# A minibinder against a Campylobacterales toxin-antitoxin protein

The most distinctive residue of this site was a phenylalanine on one of the target's strands, which the starting binder approached from a loop and two helices at once. The target was a toxin-antitoxin protein from Campylobacterales, possibly just one domain of it, and the binder was a helical miniprotein of 63 residues. Every structure and binding outcome described here was predicted by a model, and none was measured.

Target sequence: MKEFDEWNEIKKDISKTPQKFFIKQREIYWIYLGENIGFEQNGKGDEFLRPVLVYKKFSANLFYGIPLTTNVKNSKFYFHFKVKNRDNCAILSQMRLFDTKRIHDNLGKISVDDFAKLKDKLGILLDFTPTKKVGFLNESGNLEDNYNKNSLKSKELKDD

Starting binder: SIDDIKPEDYLNTVSDEEVEKASKHISRSRLRQFREALKAEGITGLSEEEAIKILLYILFPAN

Predicted starting complex, target first:
């Protein structure tokens, strides 16, 4: 109860701040995430901040972000990686559009390799196999040894 | 960015079958938020299936 009221005052202040234009994909920012409902992720501390990975810019004002947690869990919804040598998890199921007004400060960056693996896991969760070689992951976790099924079908073979 | 996307980009990349499979994992709330974001950029009049195609294309570009 009290946390919602405190967050509401911060939210009013955030709504008055200018847009942030310096964001980049693969970068991680402290974001005013706020006080939310149930098992949704909350921001921490008296400013309700949480690290969020920028997955995809949508427009000058909006981006898809994935909240991070240091509470490592074994779940298909969690992607484990390191930020500045510290364990983190991206909570893929909580990816959402955020306004750039929510950005507080830069925390760091996910590696290119980890970002590619994260993208593959997100595709599996959405039951969508992008053109990349993702359908049959090998032991390396790399997609080099398998064609995208659609790419193969569209080029050389005529049957399913 | 949404500004760089043309209809042929997603129509030629995302099939109707892929849309049907993925749609089962996209909440109505998430799709509504996405459609509102498209509307803010002047993109309206899309069917639900077209909106999902654009979403999948944005999240998983062919390149």
């Amino acid at each position: 109860m009290k946390e919602f009221d405190e967050w509401n005052e911060i939210k009013k202040d955030i709504s008055k701040t200018p847009q942030k234009f310096f964001i980049k994909q693969r970068e991680i920012y402290w974001i005013y995430l706020g006080e939310n409902i149930g098992f949704e992720q909350n921001g921490k501390g008296d400013e309700f901040l949480r690290p969020v990975l920028v997955y995809k810019k949508f427009s000058a004002n909006l981006f898809y972000g994935i909240p991070l947690t240091t509470n490592v869990k074994n779940s298909k919804f969690y992607f484990h990686f390191k930020v500045k040598n510290r364990d983190n998890c991206a909570i893929l199921s909580q990816m959402r559009l955020f306004d750039t007004k929510r950005i507080h400060d830069n925390l760091g960056k996910i590696s290119v390799d980890d970002f590619a693996k994260l993208k593959d896991k997100l595709g599996i969760l959405l039951d969508f196999t992008p053109t990349k070689k993702v359908g049959f992951l090998n032991e390396s976790g790399n997609l080099e040894d398998n064609y995208n099924k659609n790419s193969l079908k569209s080029k050389e073979l005529k049957d399913d | 960015s949404i500004d760089d996307i043309k209809p042929e980009d997603y129509l030629n990349t995302v099939s109707d079958e892929e849309v049907e499979k993925a749609s089962k994992h996209i909440s109505r709330s998430r799709l509504r938020q996405f459609r509102e974001a498209l509307k803010a950029e002047g993109i309206t009049g899309l069917s639900e299936e077209e909106a999902i195609k654009i979403l999948l294309y944005i999240l998983f570009p062919a390149n």

That phenylalanine, the target's Phe58, lay against the binder's Ile2, Phe34, Ala37, Leu38 and Ile58. Nearby, binder Leu55 and Leu59 covered target Tyr64. Another part of the site ran from a target helix into the loop carrying Phe128, and was met by binder Val14, Glu18, His25, Leu56 and Phe60. In each round, a script made one edit to the running best, and the variant was compared with it.

## The target's strands

Round 1 put tyrosine in place of Ser1, at the binder's N-terminus, and the variant ranked worse. The serine had only grazed target Phe58. The tyrosine lay against target Lys57, Ser59 and Ala60, and the binder shifted on the target. The ring may have found its new contacts at the expense of a better overall fit. The starting design remained the running best.

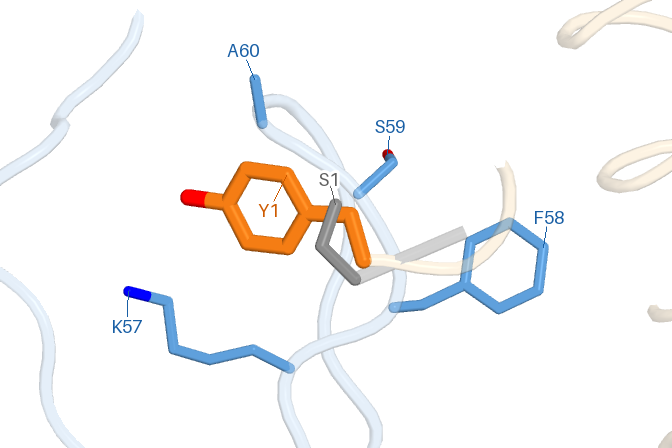
Tyrosine in place of Ser1 beside target Lys57, Phe58, Ser59 and Ala60, with the old side chain in gray, the new one in orange and target residues in blue. The close-ups each come from a single predicted structure, whose polar contacts are dashed; the text follows the consensus of the predictions, so the two can differ.

With alanine in place of Leu59 in round 2, computed binding went down sharply. From the binder's fourth helix, the leucine had touched target Tyr55, Tyr64 and Met95, while its backbone hydrogen-bonded to Tyr55. The variant could not be placed reliably on the target. Alanine has the same backbone groups, so the likely loss was the nonpolar bulk between those target side chains.

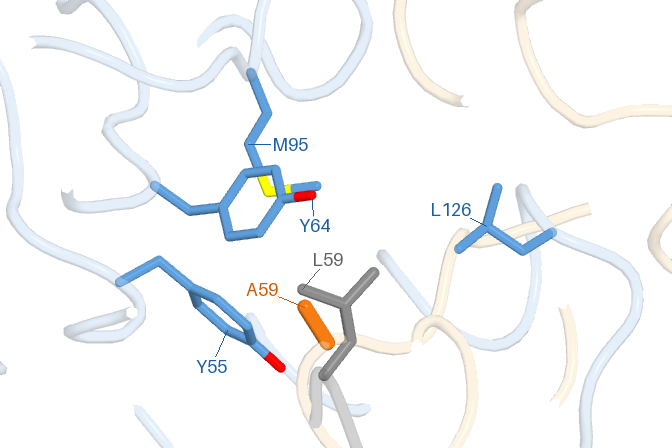
Alanine in place of Leu59, with target Tyr55, Tyr64, Met95 and Leu126.

Round 3 tried leucine in place of Glu41, in the binder's third helix, and it ranked far worse. The glutamate had been at the fringe of target Phe58 and Ser59, and with leucine the model found no dependable arrangement of the two chains. A nonpolar residue near Phe58 might seem a natural match, and such faint original contacts did not explain the loss.

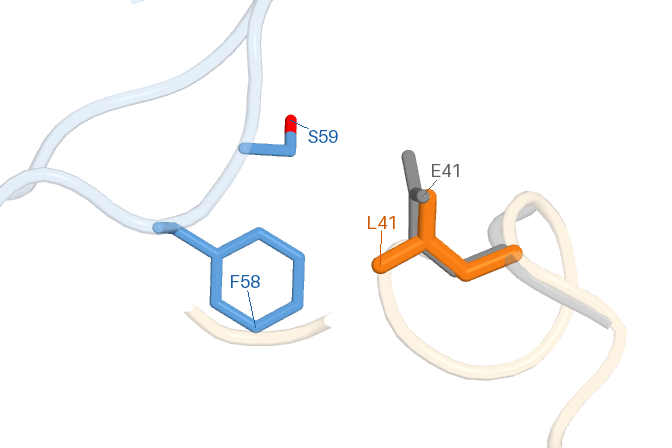
Leucine in place of Glu41, near target Phe58 and Ser59.

## The stretch from target Leu126 to Phe128

In round 4, histidine in place of Lys21 gave a design expected to be a much weaker binder. The lysine, in the binder's second helix, had brushed target Leu126 and Asp127, and the variant's position was uncertain. Histidine is shorter and mostly uncharged, so an attraction to Asp127 may have been lost, though no salt bridge had been seen there.

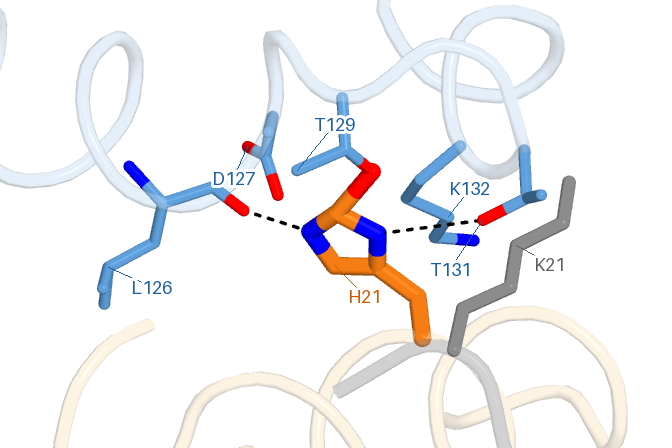
Histidine in place of Lys21, with target Leu126, Asp127 and Thr129.

Round 5 placed lysine at the position of His25, one turn along the same helix, and computed binding went down steeply. The histidine had rested against target Leu126 and Asp127. Lysine could in principle pair with the aspartate, yet no reliable complex emerged. A compact ring may have suited this surface better than a long, flexible chain.

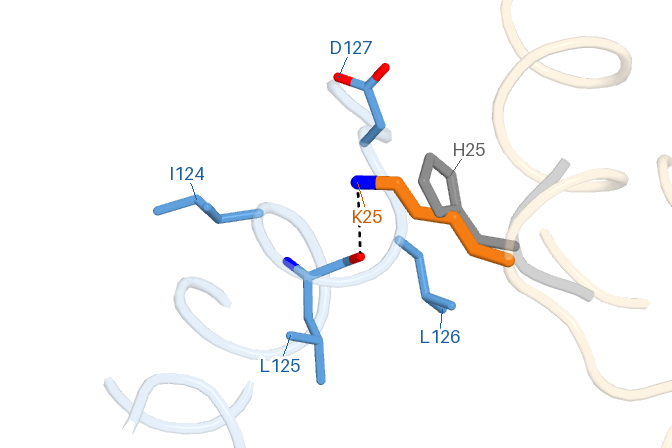
Lysine in place of His25, beside target Leu125, Leu126 and Asp127.

Leucine in place of Val14, the edit of round 6, ranked far worse. The valine sat in a binder loop, in contact with target Phe128, and the leucine variant had no well-defined position on the target. Both side chains are nonpolar, which suggested that the trouble lay in leucine's extra length or different branching.

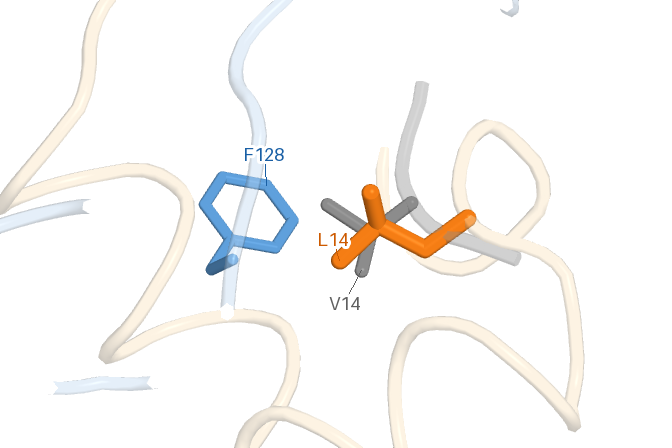
Leucine in place of Val14, next to target Phe128.

Round 7 put methionine in place of His25, and this design was expected to be a far weaker binder. Methionine offered a nonpolar partner for target Leu126, but the model could not settle on a complex. With a charged and an uncharged chain both faring badly, the likelier requirement was histidine's flat shape or its mix of polar and nonpolar character.

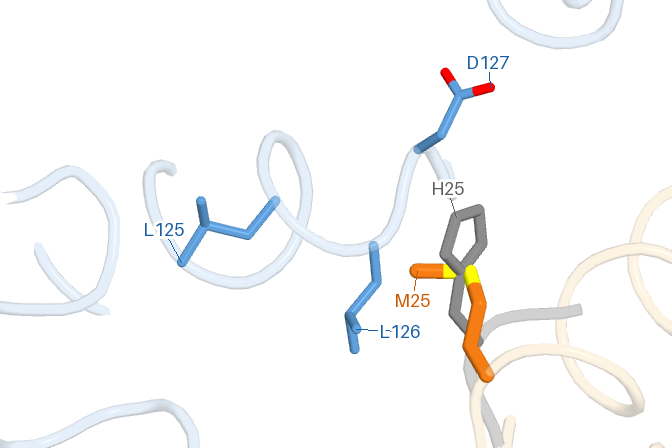
Methionine in place of His25, beside target Leu125, Leu126 and Asp127.

## Around target Phe58

Round 8 introduced tyrosine in place of Leu38, and computed binding went far down. The leucine, in the third helix, had been part of the cluster around target Phe58. No trustworthy placement was found for the variant. Aromatic rings often pair well, but this one probably added too much bulk, along with a hydroxyl, to an already occupied space.

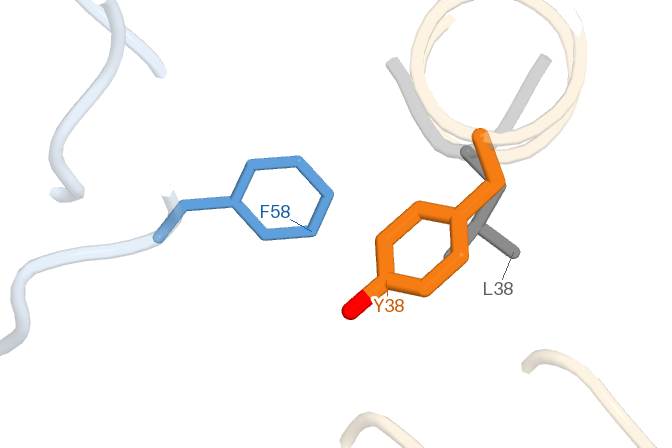
Tyrosine in place of Leu38, next to target Phe58.

In round 9, aspartate in place of the binder's Ile58 ranked far worse. The isoleucine had extended from the fourth helix to touch target Lys56 and Phe58. Although an acid might have paired with that lysine, the variant could not be positioned with confidence. Trading the nonpolar cover of Phe58 for a charge that needs water was the probable cost.

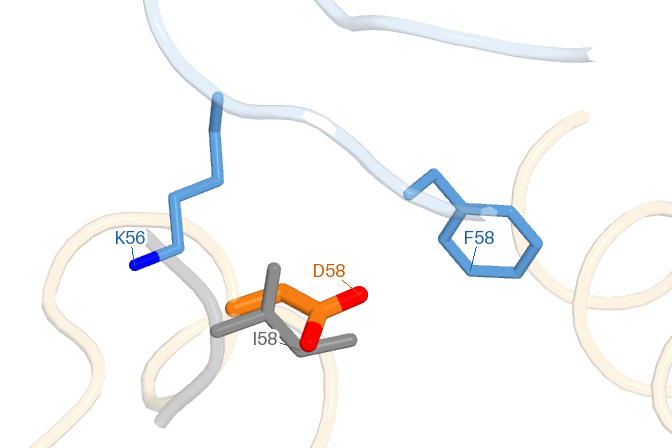
Aspartate in place of binder Ile58, with target Lys56 and Phe58.

Round 10 tried glutamate in place of the same Ile58, and the result was expected to be a much weaker binder. Glutamate reaches farther than aspartate and is better suited to a helix, but the complex was again uncertain. The pair of results suggested that this position needed nonpolar surface, even with a target lysine close by. The running best was still the starting design.

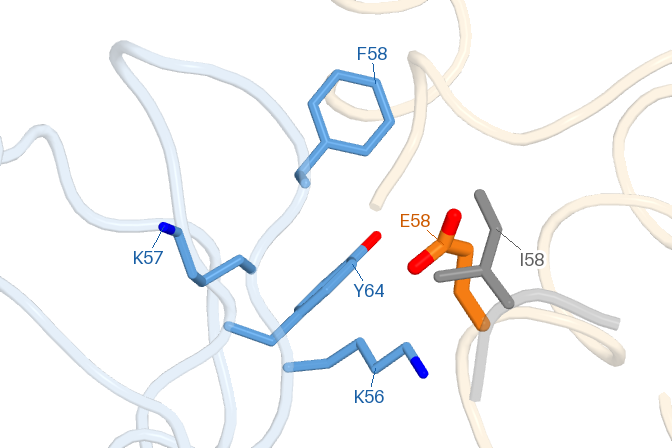
Glutamate in place of binder Ile58, with target Lys56, Lys57, Phe58 and Tyr64.

## The polar rim

Round 11 put glutamate in place of Gln33, and computed binding went up sharply. The glutamine, in the third helix, had made only glancing contact with target Leu97. The glutamate lay against both Arg96 and Leu97, forming a salt bridge with the arginine and a hydrogen bond to the leucine's backbone. The binder also shifted, bringing its Arg30 against target Arg96 and its Phe34 against target Tyr64.

Glutamine and glutamate are nearly the same size, so the charge was the likely cause, perhaps helped by the new seating of the helix. The Glu33 design became the running best.

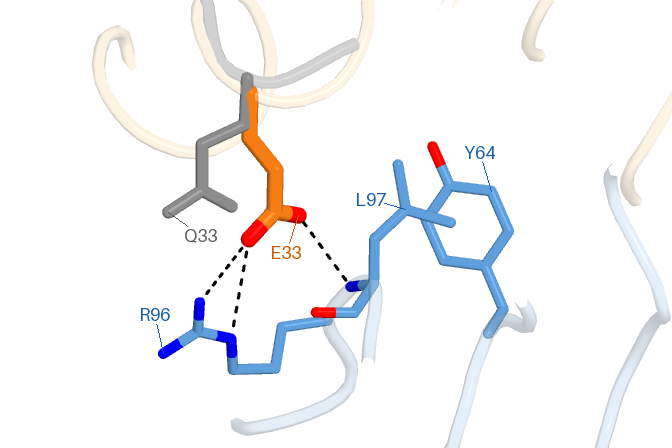
Glutamate in place of Gln33, with target Tyr64, Arg96 and Leu97.

With glutamate in place of Pro61 in round 12, the design ranked better. The proline, at the end of the fourth helix, had been only marginally in touch with target Lys56. The glutamate lay against target Thr131 and hydrogen-bonded to both its side chain and its backbone. The backbones of binder Phe60 and Ala62 gained hydrogen bonds to target Lys119 and Lys56, respectively. In exchange, binder His25 lost contact with target Asp127, and binder Ile58 with target Lys56.

A carboxylate is a good acceptor for a threonine's hydroxyl and backbone NH, and removing proline may also have let the binder's tail adjust. The running best now carried both Glu33 and Glu61.

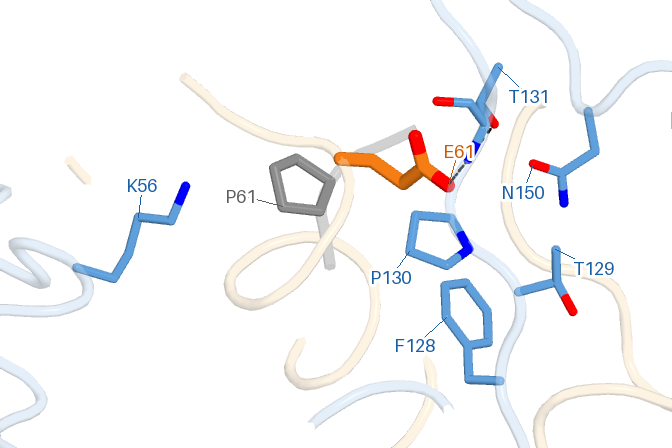
Glutamate in place of Pro61, with target Lys56, Pro130 and Thr131.

Round 13 tested glutamine in place of Glu61, and computed binding went down. The contacts with target Thr131 disappeared, leaving residue 61 with a backbone hydrogen bond to target Lys56. The binder moved, and the backbone bonds from its Phe60 and Ala62 were lost too. Since glutamine also frees the backbone from proline, the carboxylate itself seemed to matter. Glu61 was kept.

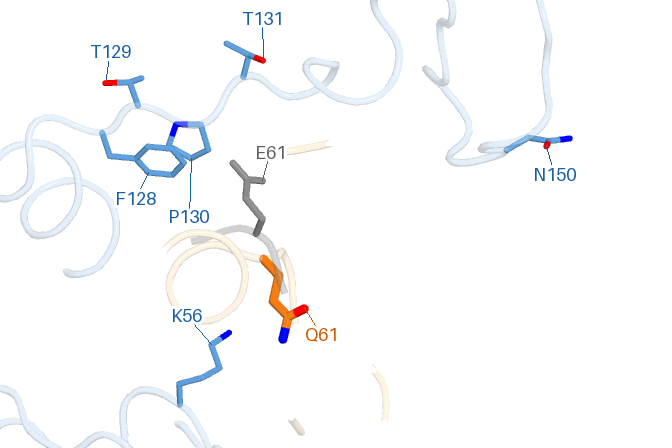
Glutamine in place of Glu61, with target Lys56, Pro130 and Thr131.

Aspartate in place of Glu18, in round 14, left computed binding about level. In the running best, this second-helix glutamate touched target Phe128 and Lys153 and formed a salt bridge with the lysine. Aspartate made less surface contact with Lys153 but kept the bridge and the contact with Phe128. Either acid apparently had enough reach, and Glu18 stayed.

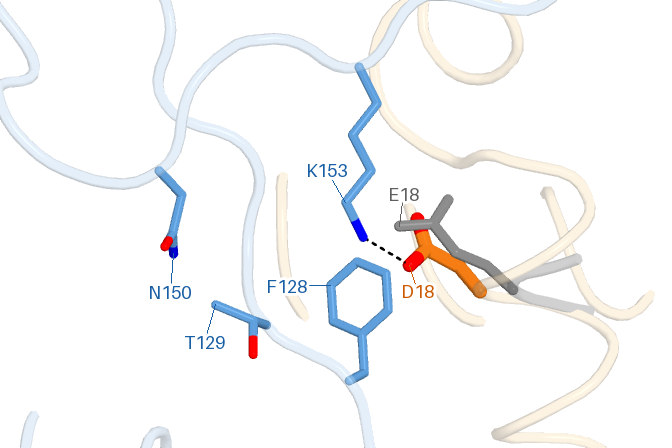
Aspartate in place of Glu18, with target Phe128 and Lys153.

## Across the site, from target Leu126 to Phe58 and Tyr64

Round 15 put leucine in place of Ala22, and the variant ranked far worse. The alanine, in the second helix, had just reached target Leu126 and Asp127. With leucine there was no convincing model of the complex. What looked like spare room may have been a narrow gap that only a small side chain could occupy.

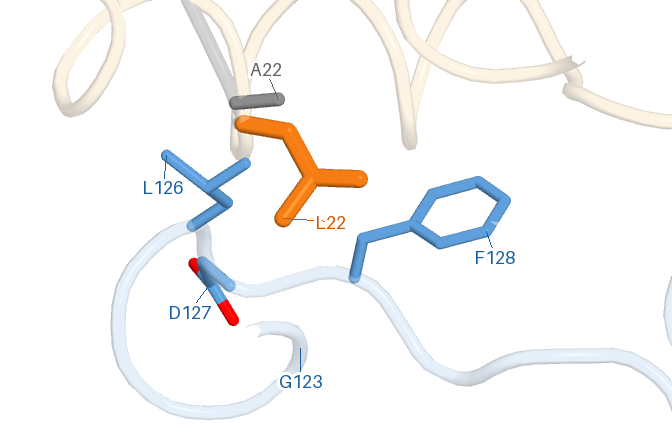
Leucine in place of Ala22, with target Gly123, Leu126, Asp127 and Phe128.

In round 16, asparagine in place of Phe60 gave a design expected to be a far weaker binder. From the fourth helix, the phenylalanine had nestled among target Lys119, Leu122, Gly123, Leu126, Phe128 and Pro130, with its backbone hydrogen-bonded to Lys119. The variant could not be placed reliably. A small polar amide presumably left this largely nonpolar pocket underfilled and poorly matched.

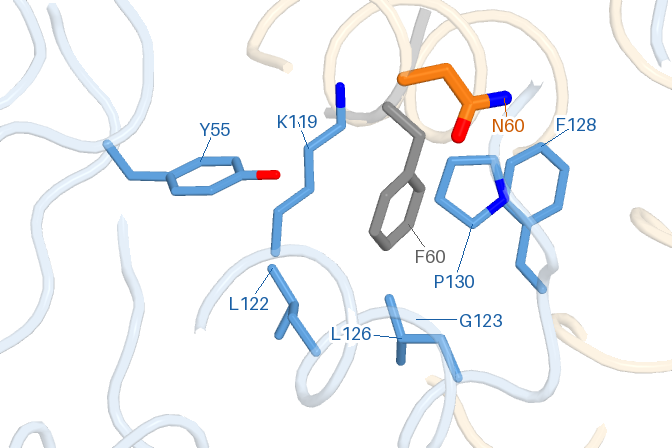
Asparagine in place of Phe60, among target Lys119, Leu122, Gly123, Leu126, Phe128 and Pro130.

Glutamine in place of Ile2 came in round 17, and computed binding went down. In the N-terminal loop, the isoleucine had lain against target Phe58, and the two backbones had shared a hydrogen bond. Glutamine kept no consistent contact with the target. At the other end of the binder's chain, Phe60 lost its bond to target Lys119, and Glu61 its bonds to target Thr131. The nonpolar side chain may have pinned the loop and so steadied the wider interface.

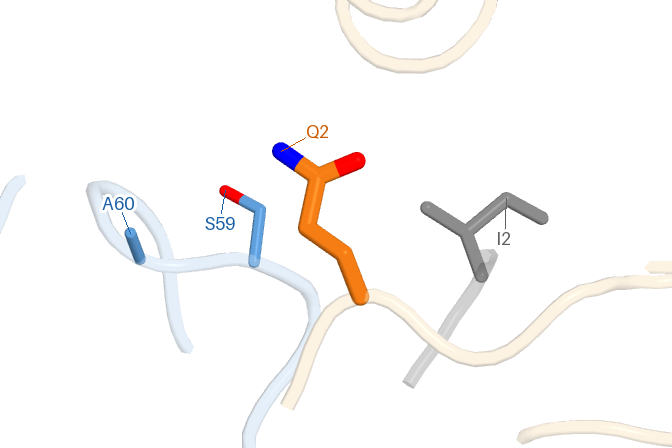
Glutamine in place of Ile2, near target Ser59 and Ala60.

Round 18 tried histidine in place of Arg30, in the third helix, and it ranked about the same. The arginine had been touching target Arg96, which put like charges close together. Histidine instead lay against target Tyr64 and hydrogen-bonded to it. The exchange looked favorable, and the contacts did not explain why it brought no gain. Arg30 remained in the running best.

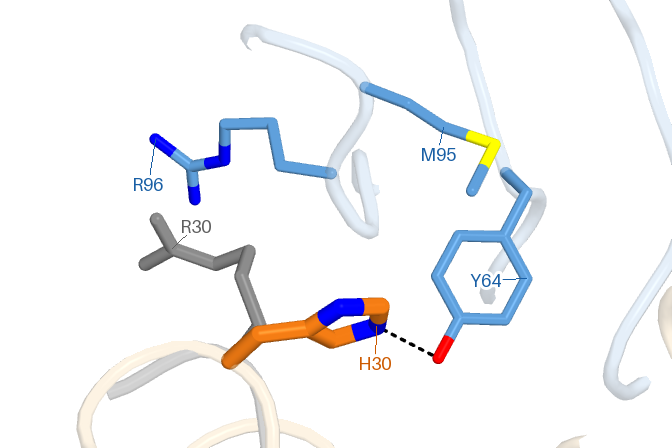
Histidine in place of Arg30, with target Tyr64, Met95 and Arg96.

With tyrosine in place of Phe60 in round 19, computed binding went down steeply. The edit added only a hydroxyl to the ring held among target Leu122, Gly123, Leu126 and Phe128, yet the binder's position became uncertain. The pocket probably offered that group neither room nor a partner. Together with asparagine, this pointed to a need for a closely fitting, wholly nonpolar side chain.

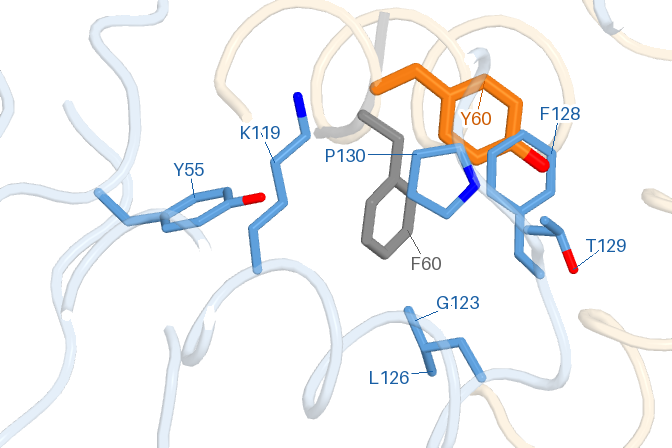
Tyrosine in place of Phe60, with target Lys119, Gly123, Leu126, Phe128 and Pro130.

## What the target wants from a binder

The best design overall was that of round 12, with glutamate in place of both Gln33 and Pro61. It ranked far better than the start, and its interface was predicted with confidence.

Final binder: SIDDIKPEDYLNTVSDEEVEKASKHISRSRLREFREALKAEGITGLSEEEAIKILLYILFEAN

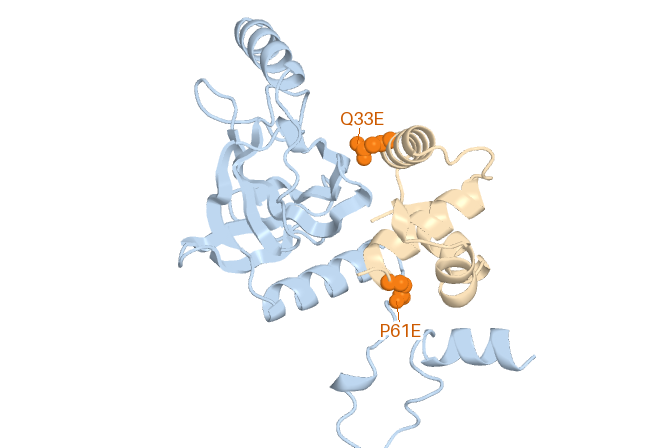
The final complex, with the target in pale blue, the binder in pale orange and the changed side chains, Glu33 and Glu61, as orange spheres.

The predictions favored a nonpolar core of closely matched side chains. Binder Phe60 filled the pocket between the target's helix and the Phe128 loop, and binder Leu59 covered target Tyr55, Tyr64 and Met95. Binder Ile2, Leu38 and Ile58 surrounded target Phe58, while Val14 met target Phe128. Along target Leu126 and Asp127, the binder's original Lys21, small Ala22 and ring-shaped His25 were preferred to every replacement tried.

At the rim, the predictions favored acids with a specific partner in reach: binder Glu33 for target Arg96 and the Leu97 backbone, and binder Glu61 for target Thr131. Glutamine did less well at both positions. Binder position 18 accepted either acid opposite target Lys153, and position 30 accepted arginine or histidine.

The edits to avoid, on this computed evidence, were those that shrank binder Leu59, made positions 2, 58 or 60 more polar, or added bulk at positions 1, 14, 22 or 38. Light contact did not mean a position was free to change, as binder Lys21, Ala22 and Glu41 all showed.